Interviewer: What chemical problem does this site pose for a binder?

Designer: It asks for two things at once. The target is a response regulatory domain-containing protein from unclassified bacteria, and the binder is a nanobody. The patch in question has isoleucines and a phenylalanine on helices, which call for greasy contacts, but charged side chains of both signs surround them. A binder has to cover the grease without leaving charges badly matched. Everything we discuss, structures and outcomes alike, is a model's computed prediction: likely, but not verified by experiment.

Interviewer: Here are the two sequences, numbered simply by position along each chain, not by an antibody scheme.
Target: MSKIKVMFSSRPKLLSDIIRNMIERQSDMIVVGEVIDPIELIFALRDTDVDVVIITPHKANGEPRICGQLLKENPKMRILILTGESESVHIYQSGSRPEKIERPTEQIIIDVIRNHN
Starting nanobody: EVQLVESGGGVVQPGGSLRLSCAASGSIFGITAMAWYRQAPGKQRELVALIAGSGSTYSADSVKGRFTISRVNAKDTVYLQMNSLRPEDTALYYCYMSIYRDGYLRRYWGQGTLVTVSS

Folding the sequences together gives this model.
């Protein structure tokens, strides 16, 4: 009964509580940690086995400058970036082109975390 | 308001060394991460080295063993010691600091300091 291990970056705290609650309502998922600045994932992922990372909020200054390095070091992991105050989710994983889903519902985000391809 | 000013860039021969400095003006209370990034012509800005508030350090594979990030506790200054420089290290180097304050993560970038490694 392996649970999907989720780590997230979050600011402000209200947003991080919303994401934690969303994940914790799922019986097949567990939150294993959070970081304030996504750059800190460089350290956090070395100490913790993680299946999915969720980066939010992500402002207009664009793509995370760290996703490539994170995937290089953690090739089976997926990175979800929630942009525009959850107007879209961008999905990054090794060996695949980035995917984008517009206006995702909570259930769509959960399905992506479950890797329902 | 925090402003970051880099210094120490310049022209150096392959195999040489440079030490970059980044000084913060303003309060850095709540700092969560300090880093150096670089952007070579025609390339995207990439992380070079990172130091966490805890003091843990990281260097990208391309510079590991040659570049060292450090912070001086008595100063609001972060350094990048660059040794065994190669032509591919030629880039504009940017200081980065992030500060969590008043419920928000704030990110600060310097203007960049140019490093040129030429034979």
């Amino acid at each position: 009964m392996s649970k999907i291990k989720v780590m997230f970056s979050s600011r402000p705290k209200l947003l991080s509580d919303i994401i934690r609650n969303m994940i914790e309502r799922q019986s097949d998922m567990i939150v294993v940690g959070e970081v304030i600045d996504p750059i800190e994932l460089i350290f956090a992922l070395r100490d913790t086995d993680v299946d999915v990372v969720i980066i939010t909020p992500h402002k207009a200054n664009g793509e995370p400058r760290i996703c490539g390095q994170l995937l290089k070091e953690n090739p089976k992991m997926r990175i979800l970036i929630l942009t525009g105050e959850s107007e879209s989710v961008h999905i990054y994983q090794s060996g695949s082109r980035p995917e984008k889903i517009e206006r995702p519902t909570e259930q769509i985000i959960i399905d992506v975390i479950r890797n329902h391809n | 308001e925090v402003q970051l000013v880099e210094s120490g860039g310049g022209v150096v021969q392959p195999g040489g060394s440079l030490r970059l400095s980044c000084a913060a003006s303003g309060s850095i209370f709540g700092i969560t991460a300090m880093a150096w990034y670089r952007q070579a012509p025609g390339k995207q800005r990439e992380l070079v080295a990172l130091i966490a508030g805890s003091g843990s350090t990281y260097s990208a594979d391309s510079v590991k063993g040659r570049f060292t990030i450090s912070r001086v506790n008595a100063k609001d200054t972060v350094y990048l010691q660059m040794n065994s420089l190669r032509p591919e290290d030629t880039a504009l180097y940017y200081c980065y600091m992030s500060i969590y304050r008043d419920g928000y993560l704030r990110r600060y970038w310097g203007q960049g300091t140019l490093v040129t490694v030429s034979s």

Interviewer: What does the starting nanobody do at this site?

Designer: In the model, L50 and A52 in CDR2 cover the target's I39, I42 and F43, and Y58 adds a hydrogen bond to Q69. In CDR3, Y96 and S98 hydrogen-bond to D37, while L105 sits against R11, I36 and D37. T32 in CDR1 and Y100 in CDR3 both touch I36. This is the first working design.

Interviewer: Does T32F/L50W hurt the nanobody's binding?

Designer: Yes, it is predicted to hurt badly, so the working design stays. T32 rests on the target's I36, and L50 on I39, I42 and F43. With both changes, the model no longer finds a placement it trusts. Both new side chains are much bulkier, so crowding is a plausible reason, but the round can't say which one matters.

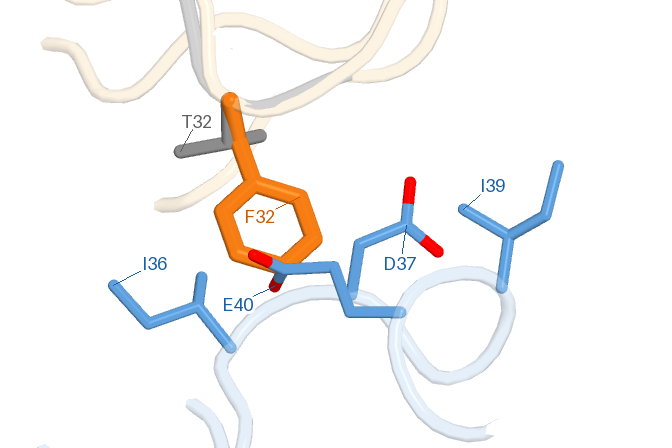
T32F near the target's I36, D37, I39 and E40, with the old side chain gray, the new one orange and the target blue, laid onto the earlier design's pose. Here and below, any dashes link polar atoms that lie close in one sampled model; the text counts only contacts that most of the models share.

Interviewer: I'd appreciate knowing whether A52K/L105I tends to improve or spoil binding to the target.

Designer: It tends to spoil it, by a large predicted margin, and neither change is kept. A52 is a small CDR2 residue against F43, and L105 touches R11, I36 and D37. The variant has no dependable modelled interface. Lysine puts a long, charged chain where a small one met an aromatic ring, which may be the trouble, though L105I could share the blame.

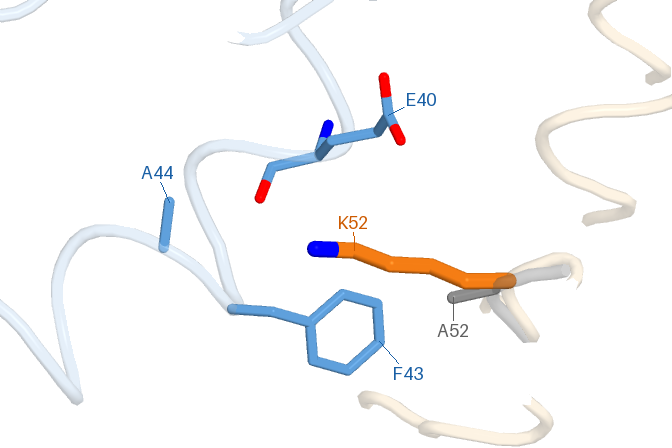
A52K beside the target's E40, F43 and A44, laid onto the earlier design's pose.

Interviewer: If we make A33V/Y100L, do we lose affinity?

Designer: Yes, predicted affinity falls sharply, and the working design is unchanged. A33, in CDR1, only grazes D37 and I39, while Y100 lies on I36. The model can't settle on a pose for the pair. Leucine is greasy enough for I36 but lacks tyrosine's ring and hydroxyl, so that loss may contribute. The two changes aren't separated here.

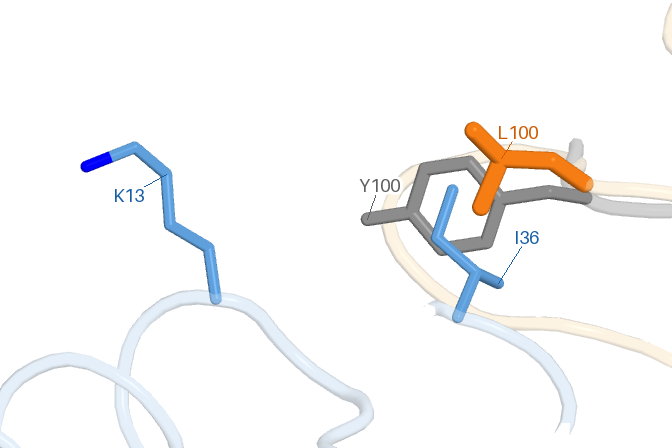
Y100L near the target's K13 and I36, laid onto the earlier design's pose.

Interviewer: With respect to the target, is L105P predicted to be an improvement on the working design?

Designer: No, it is a large step backward in the predictions, and L105 stays. This CDR3 leucine spans R11, I36 and D37, and with proline there the interface is no longer reliably modelled. This is a single change, so the loss belongs to it. Proline is smaller and stiffens the backbone, which probably doesn't suit this loop.

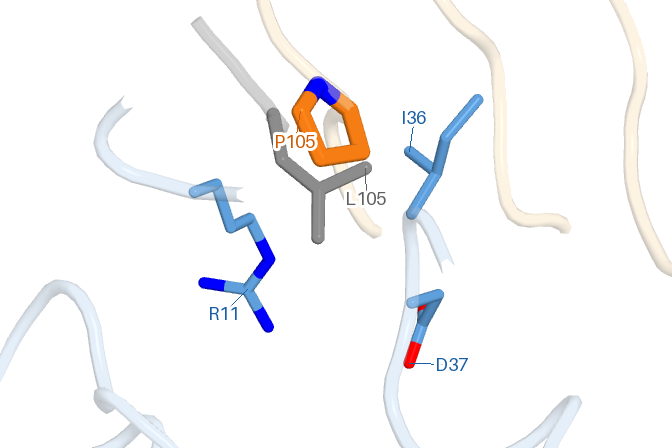
L105P and the target's R11, I36 and D37.

Interviewer: Does Y100F hurt binding?

Designer: Yes, severely, according to the model, so the tyrosine remains. Phenylalanine keeps the ring and removes only the hydroxyl, yet the predicted placement falls apart. The tyrosine's listed contact is simply packing against I36, which phenylalanine should also manage. The contacts therefore don't explain the result. The most we can infer is that a purely greasy side chain is a poor fit here.

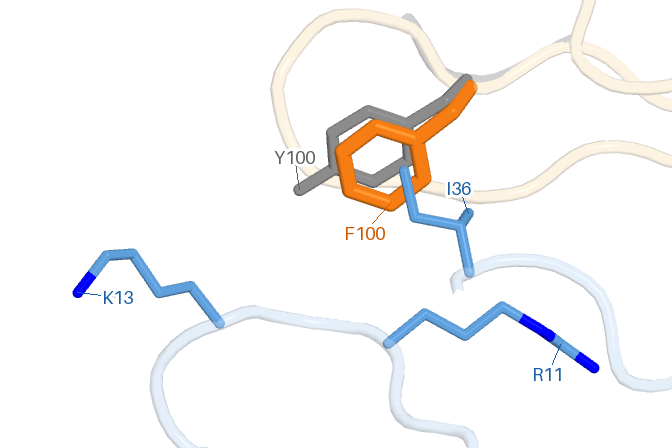
Y100F by the target's R11, K13 and I36, laid onto the earlier design's pose.

Interviewer: Could you tell me whether T32K/A35F tends to improve or spoil binding?

Designer: It tends to spoil it, again by a wide predicted margin, and both changes are dropped. T32 touches I36, and A35, also in CDR1, makes only slight contact with I39. The model gives no trustworthy pose for the variant. A charged chain facing an isoleucine and a large ring replacing a tiny alanine are both plausible causes, and this round can't choose between them.

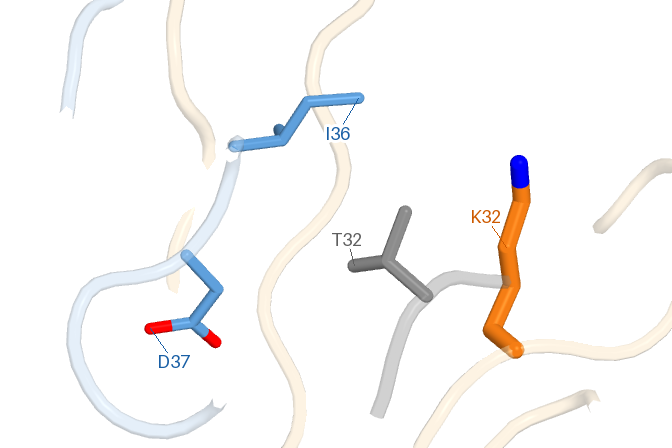
T32K near the target's I36 and D37, laid onto the earlier design's pose.

Interviewer: If we make S98T, do we lose affinity?

Designer: Yes, a great deal of it, by prediction, so S98 is retained. This CDR3 serine hydrogen-bonds to the target's D37. Threonine also carries a hydroxyl, but the modelled interface doesn't survive the swap. The added methyl group may be more than this spot has room for, though the contacts alone don't prove it.

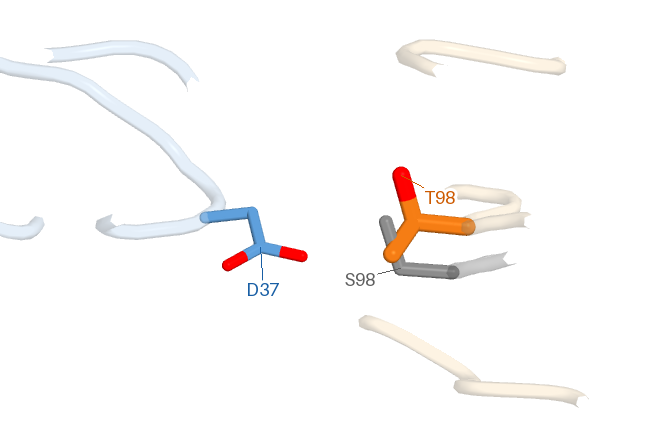
S98T and the target's D37.

Interviewer: Is T32V/S56R predicted to be an improvement on the working design?

Designer: Yes, a plain predicted improvement, and both changes are carried forward. V32 now lies against E40 rather than I36. In CDR2, S56 only touched F43. R56 keeps that contact and adds a salt bridge to D47, a sensible pairing of opposite charges. Framework Y37 also gains contact with the target's P64. The salt bridge is the likeliest source of the gain, but the changes came together, so neither gets sole credit.

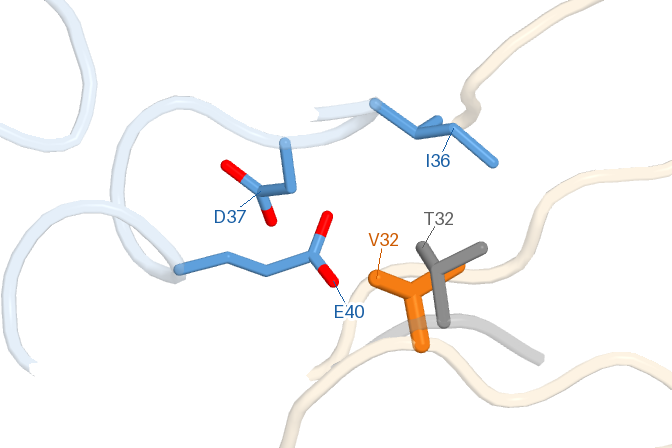
T32V with the target's I36, D37 and E40.

Interviewer: And does Y100E hurt binding, with V32 and R56 in place?

Designer: No, it is predicted to help, and clearly, so E100 joins the working design. Y100 touched only I36. E100 keeps that contact and adds a salt bridge to the target's R11, so matched charge is the likely reason. Nearby, Y104 now meets P12, G103 forms a backbone-to-backbone hydrogen bond with K13, and A33 rests on I39. In exchange, Y37 loses I39 and P64, and L105 loses I36.

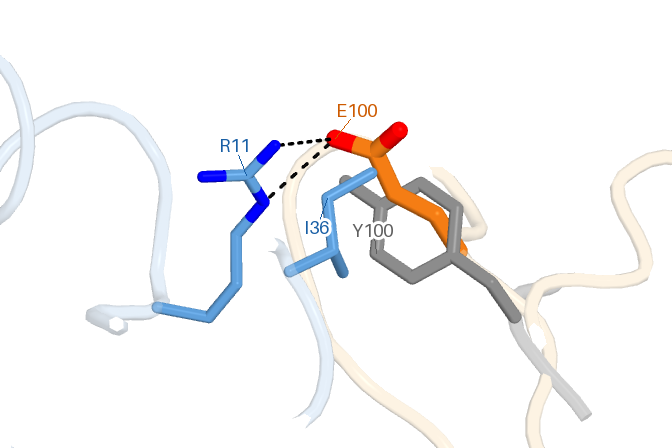
Y100E and the target's R11 and I36.

Interviewer: Does A33K/Y104Q tend to improve or spoil binding?

Designer: It tends to spoil it, with a large predicted loss, and the working design keeps A33 and Y104. Those residues contact I39 and P12 respectively. With both replaced, the model can't dock the nanobody dependably. Each change puts a more polar chain against a greasy neighbor, which may be the problem, but their effects can't be told apart.

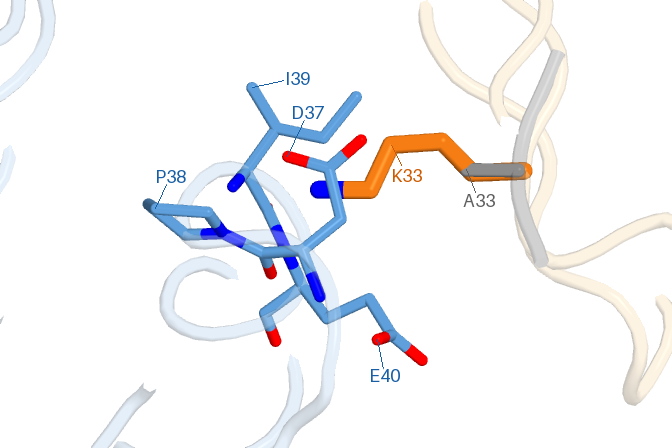
A33K near the target's D37, P38, I39 and E40, laid onto the earlier design's pose.

Interviewer: If we make Y58M/L105G, do we lose affinity?

Designer: Yes, predicted affinity falls, though the pose is not lost, and the working design stands. Y58, in CDR2, touches I42, F43 and R46 and hydrogen-bonds to Q69. M58 keeps only I42 and F43. G105 has no side chain to cover R11 and D37 as leucine does. A new salt bridge from the nanobody's R107 to D37 evidently doesn't compensate. Lost contact at both positions is a reasonable explanation, without a way to apportion it.

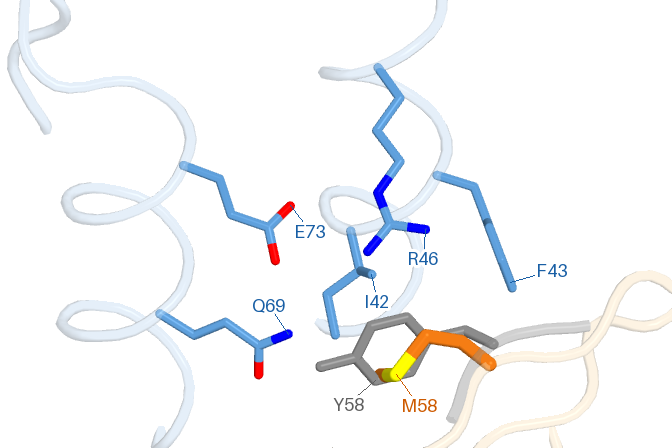
Y58M with the target's I42, F43, R46, Q69 and E73.

Interviewer: Is A33V on its own predicted to be an improvement on the working design?

Designer: No, the two are roughly equal in the predictions, so A33 stays. V33 still touches I39 and adds E40. L47 picks up I39 while Y96 lets go of it, so the contacts look like an even trade. Valine is only slightly larger and still greasy, which probably explains why it is tolerated.

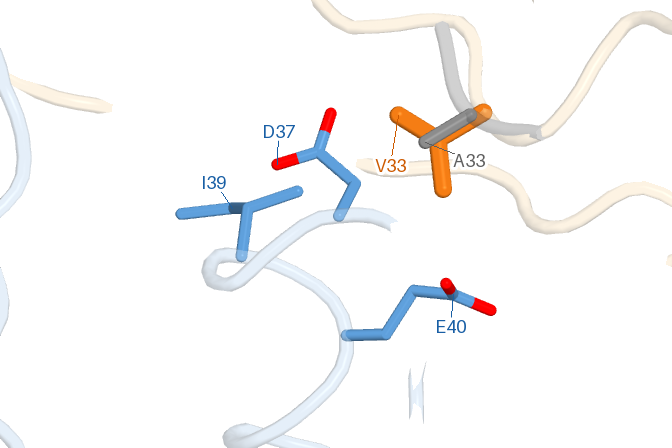
A33V by the target's D37, I39 and E40.

Interviewer: Does R56K/L105R hurt binding?

Designer: Yes, badly, in the model's view, and neither change is adopted. The contacts don't show why. K56 still touches F43 and keeps the salt bridge to D47, while R105 reaches R11, I36, D37 and P38, more than leucine did. One possible reason is that R105 brings a positive charge up against the target's own R11.

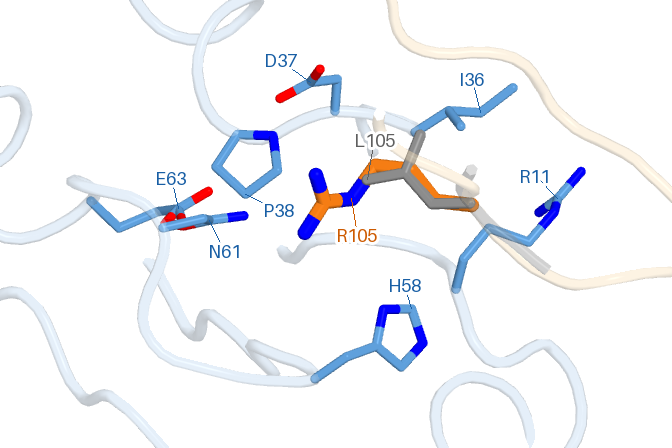
L105R among the target's R11, I36, D37, P38, H58, N61 and E63.

Interviewer: Would L105Q/R107S tend to improve or spoil binding?

Designer: It tends to spoil it, by prediction, and the working design is unchanged. Q105 gains hydrogen bonds to D37 and H58, and S107, like R107, makes only marginal contact. On the other side of the ledger, the nanobody's D61 loses its salt bridge to K72, and A33 leaves I39. The lost charge pair may matter, but the contacts don't settle it. New hydrogen bonds are no guarantee of a better predicted binder.

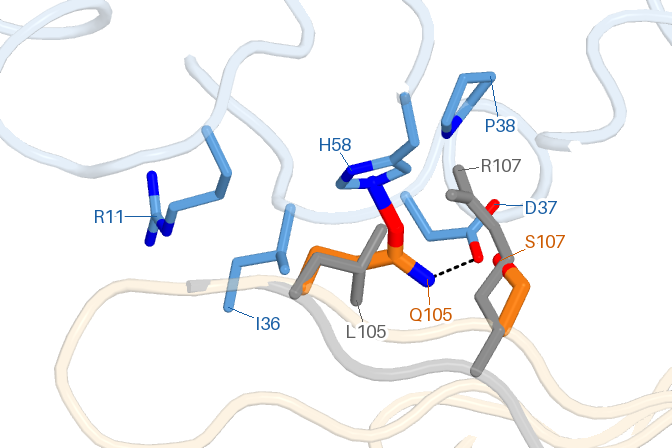
L105Q/R107S and the target's R11, I36, D37, P38 and H58.

Interviewer: If we make A33M/L50I, do we lose affinity?

Designer: No, predicted affinity is essentially kept, but with no gain the working design carries on as it was. M33 reaches D37, I39, E40 and F43, where alanine touched only I39. I50 holds the same three residues as leucine: I39, I42 and F43. V32 gives up E40. All the side chains involved are greasy, which likely explains why the site accepts the swap.

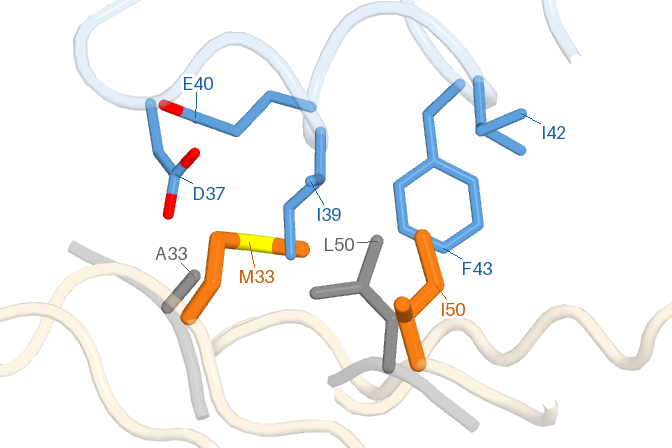
L50I/A33M with the target's D37, I39, E40, I42 and F43.

Interviewer: Is Y58K/R107H predicted to be an improvement on the working design?

Designer: No, it is a step backward in the predictions, and Y58 and R107 remain. K58 keeps only F43, losing I42, R46 and the hydrogen bond to Q69. H107 has no lasting contact with the target, but R107 had little to lose. D61's salt bridge to K72 also disappears. Lysine brings a positive charge near the target's R46, a likely handicap, though the changes were made together.

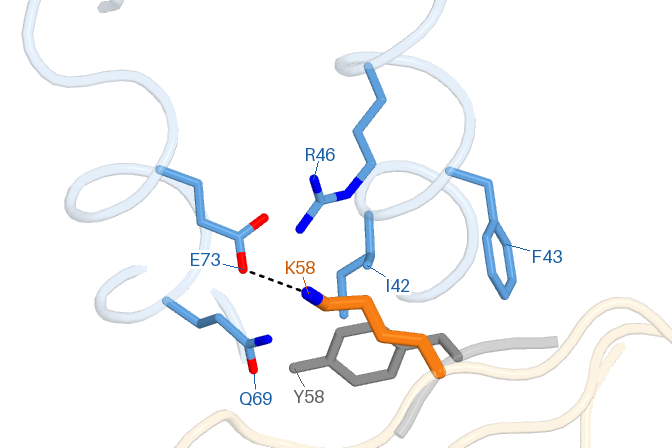
Y58K near the target's I42, F43, R46, Q69 and E73.

Interviewer: Does L50Y hurt binding?

Designer: No, predicted binding is essentially unchanged, and L50 stays in the working design. Y50 keeps I39 and F43 but exchanges I42 for E40. Around it, L47 gains I39 while Y96 loses it. Tyrosine's ring can still cover greasy neighbors, which may be why this larger side chain is accepted.

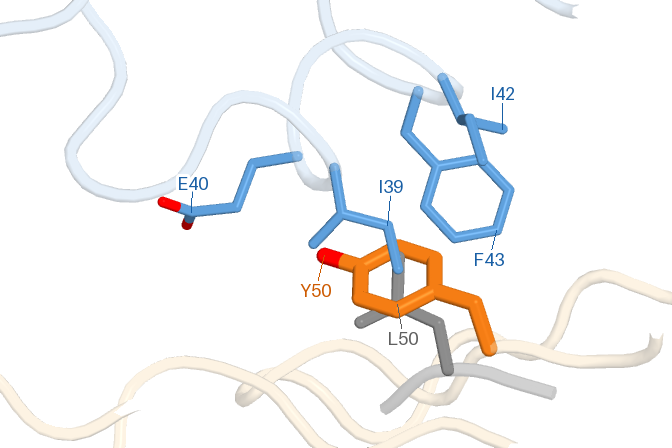
L50Y and the target's I39, E40, I42 and F43.

Interviewer: So which design is the overall best?

Designer: The one carrying T32V, S56R and Y100E, predicted to be far better than the start.
Final nanobody: EVQLVESGGGVVQPGGSLRLSCAASGSIFGIVAMAWYRQAPGKQRELVALIAGSGRTYSADSVKGRFTISRVNAKDTVYLQMNSLRPEDTALYYCYMSIERDGYLRRYWGQGTLVTVSS

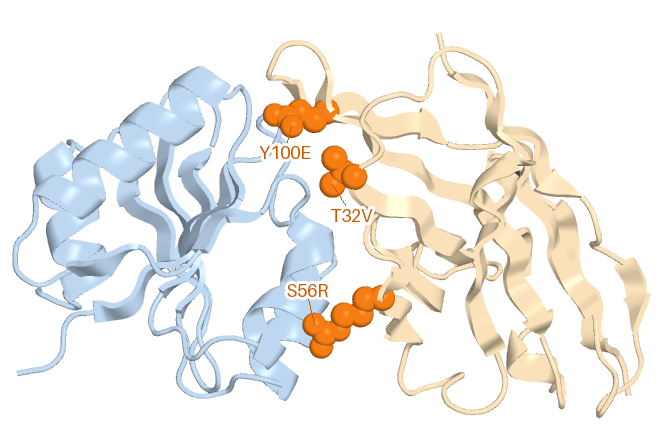
The whole final complex, with the target in pale blue, the nanobody in pale orange and the side chains that differ from the start as orange spheres.

Interviewer: What does this target want from a binder, then?

Designer: The predictions favor a greasy center with matched charges around it. Position 50 should be greasy, to cover I39 and F43: leucine, isoleucine and tyrosine all look acceptable. Position 33 suits alanine or valine, and methionine was tolerated alongside L50I. A52 belongs to the same center, and the one variant with lysine there failed, though it also carried L105I.

At the edge, position 56 favors a positive side chain facing D47. Arginine is the choice that was carried forward; lysine keeps the salt bridge but was seen only with L105R. Position 100 favors a negative charge facing R11, as glutamate provides, while phenylalanine alone failed. Y58 is worth keeping for its mix of ring contact and hydrogen bonding, since both replacements lost ground, each with a partner change. Valine at 32 arrived with S56R, so its own value is unproven.

The CDR3 loop looks least forgiving. S98, which pairs with D37, doesn't tolerate even threonine in the model. L105 is best left as leucine: proline alone fails, and isoleucine, glycine, arginine and glutamine all sit in weaker variants, though with other changes.

What to avoid, then, is bulk where the fit is tight, positive charge close to R11 or R46, and trading a well-placed side chain for extra contacts that look good only on a list.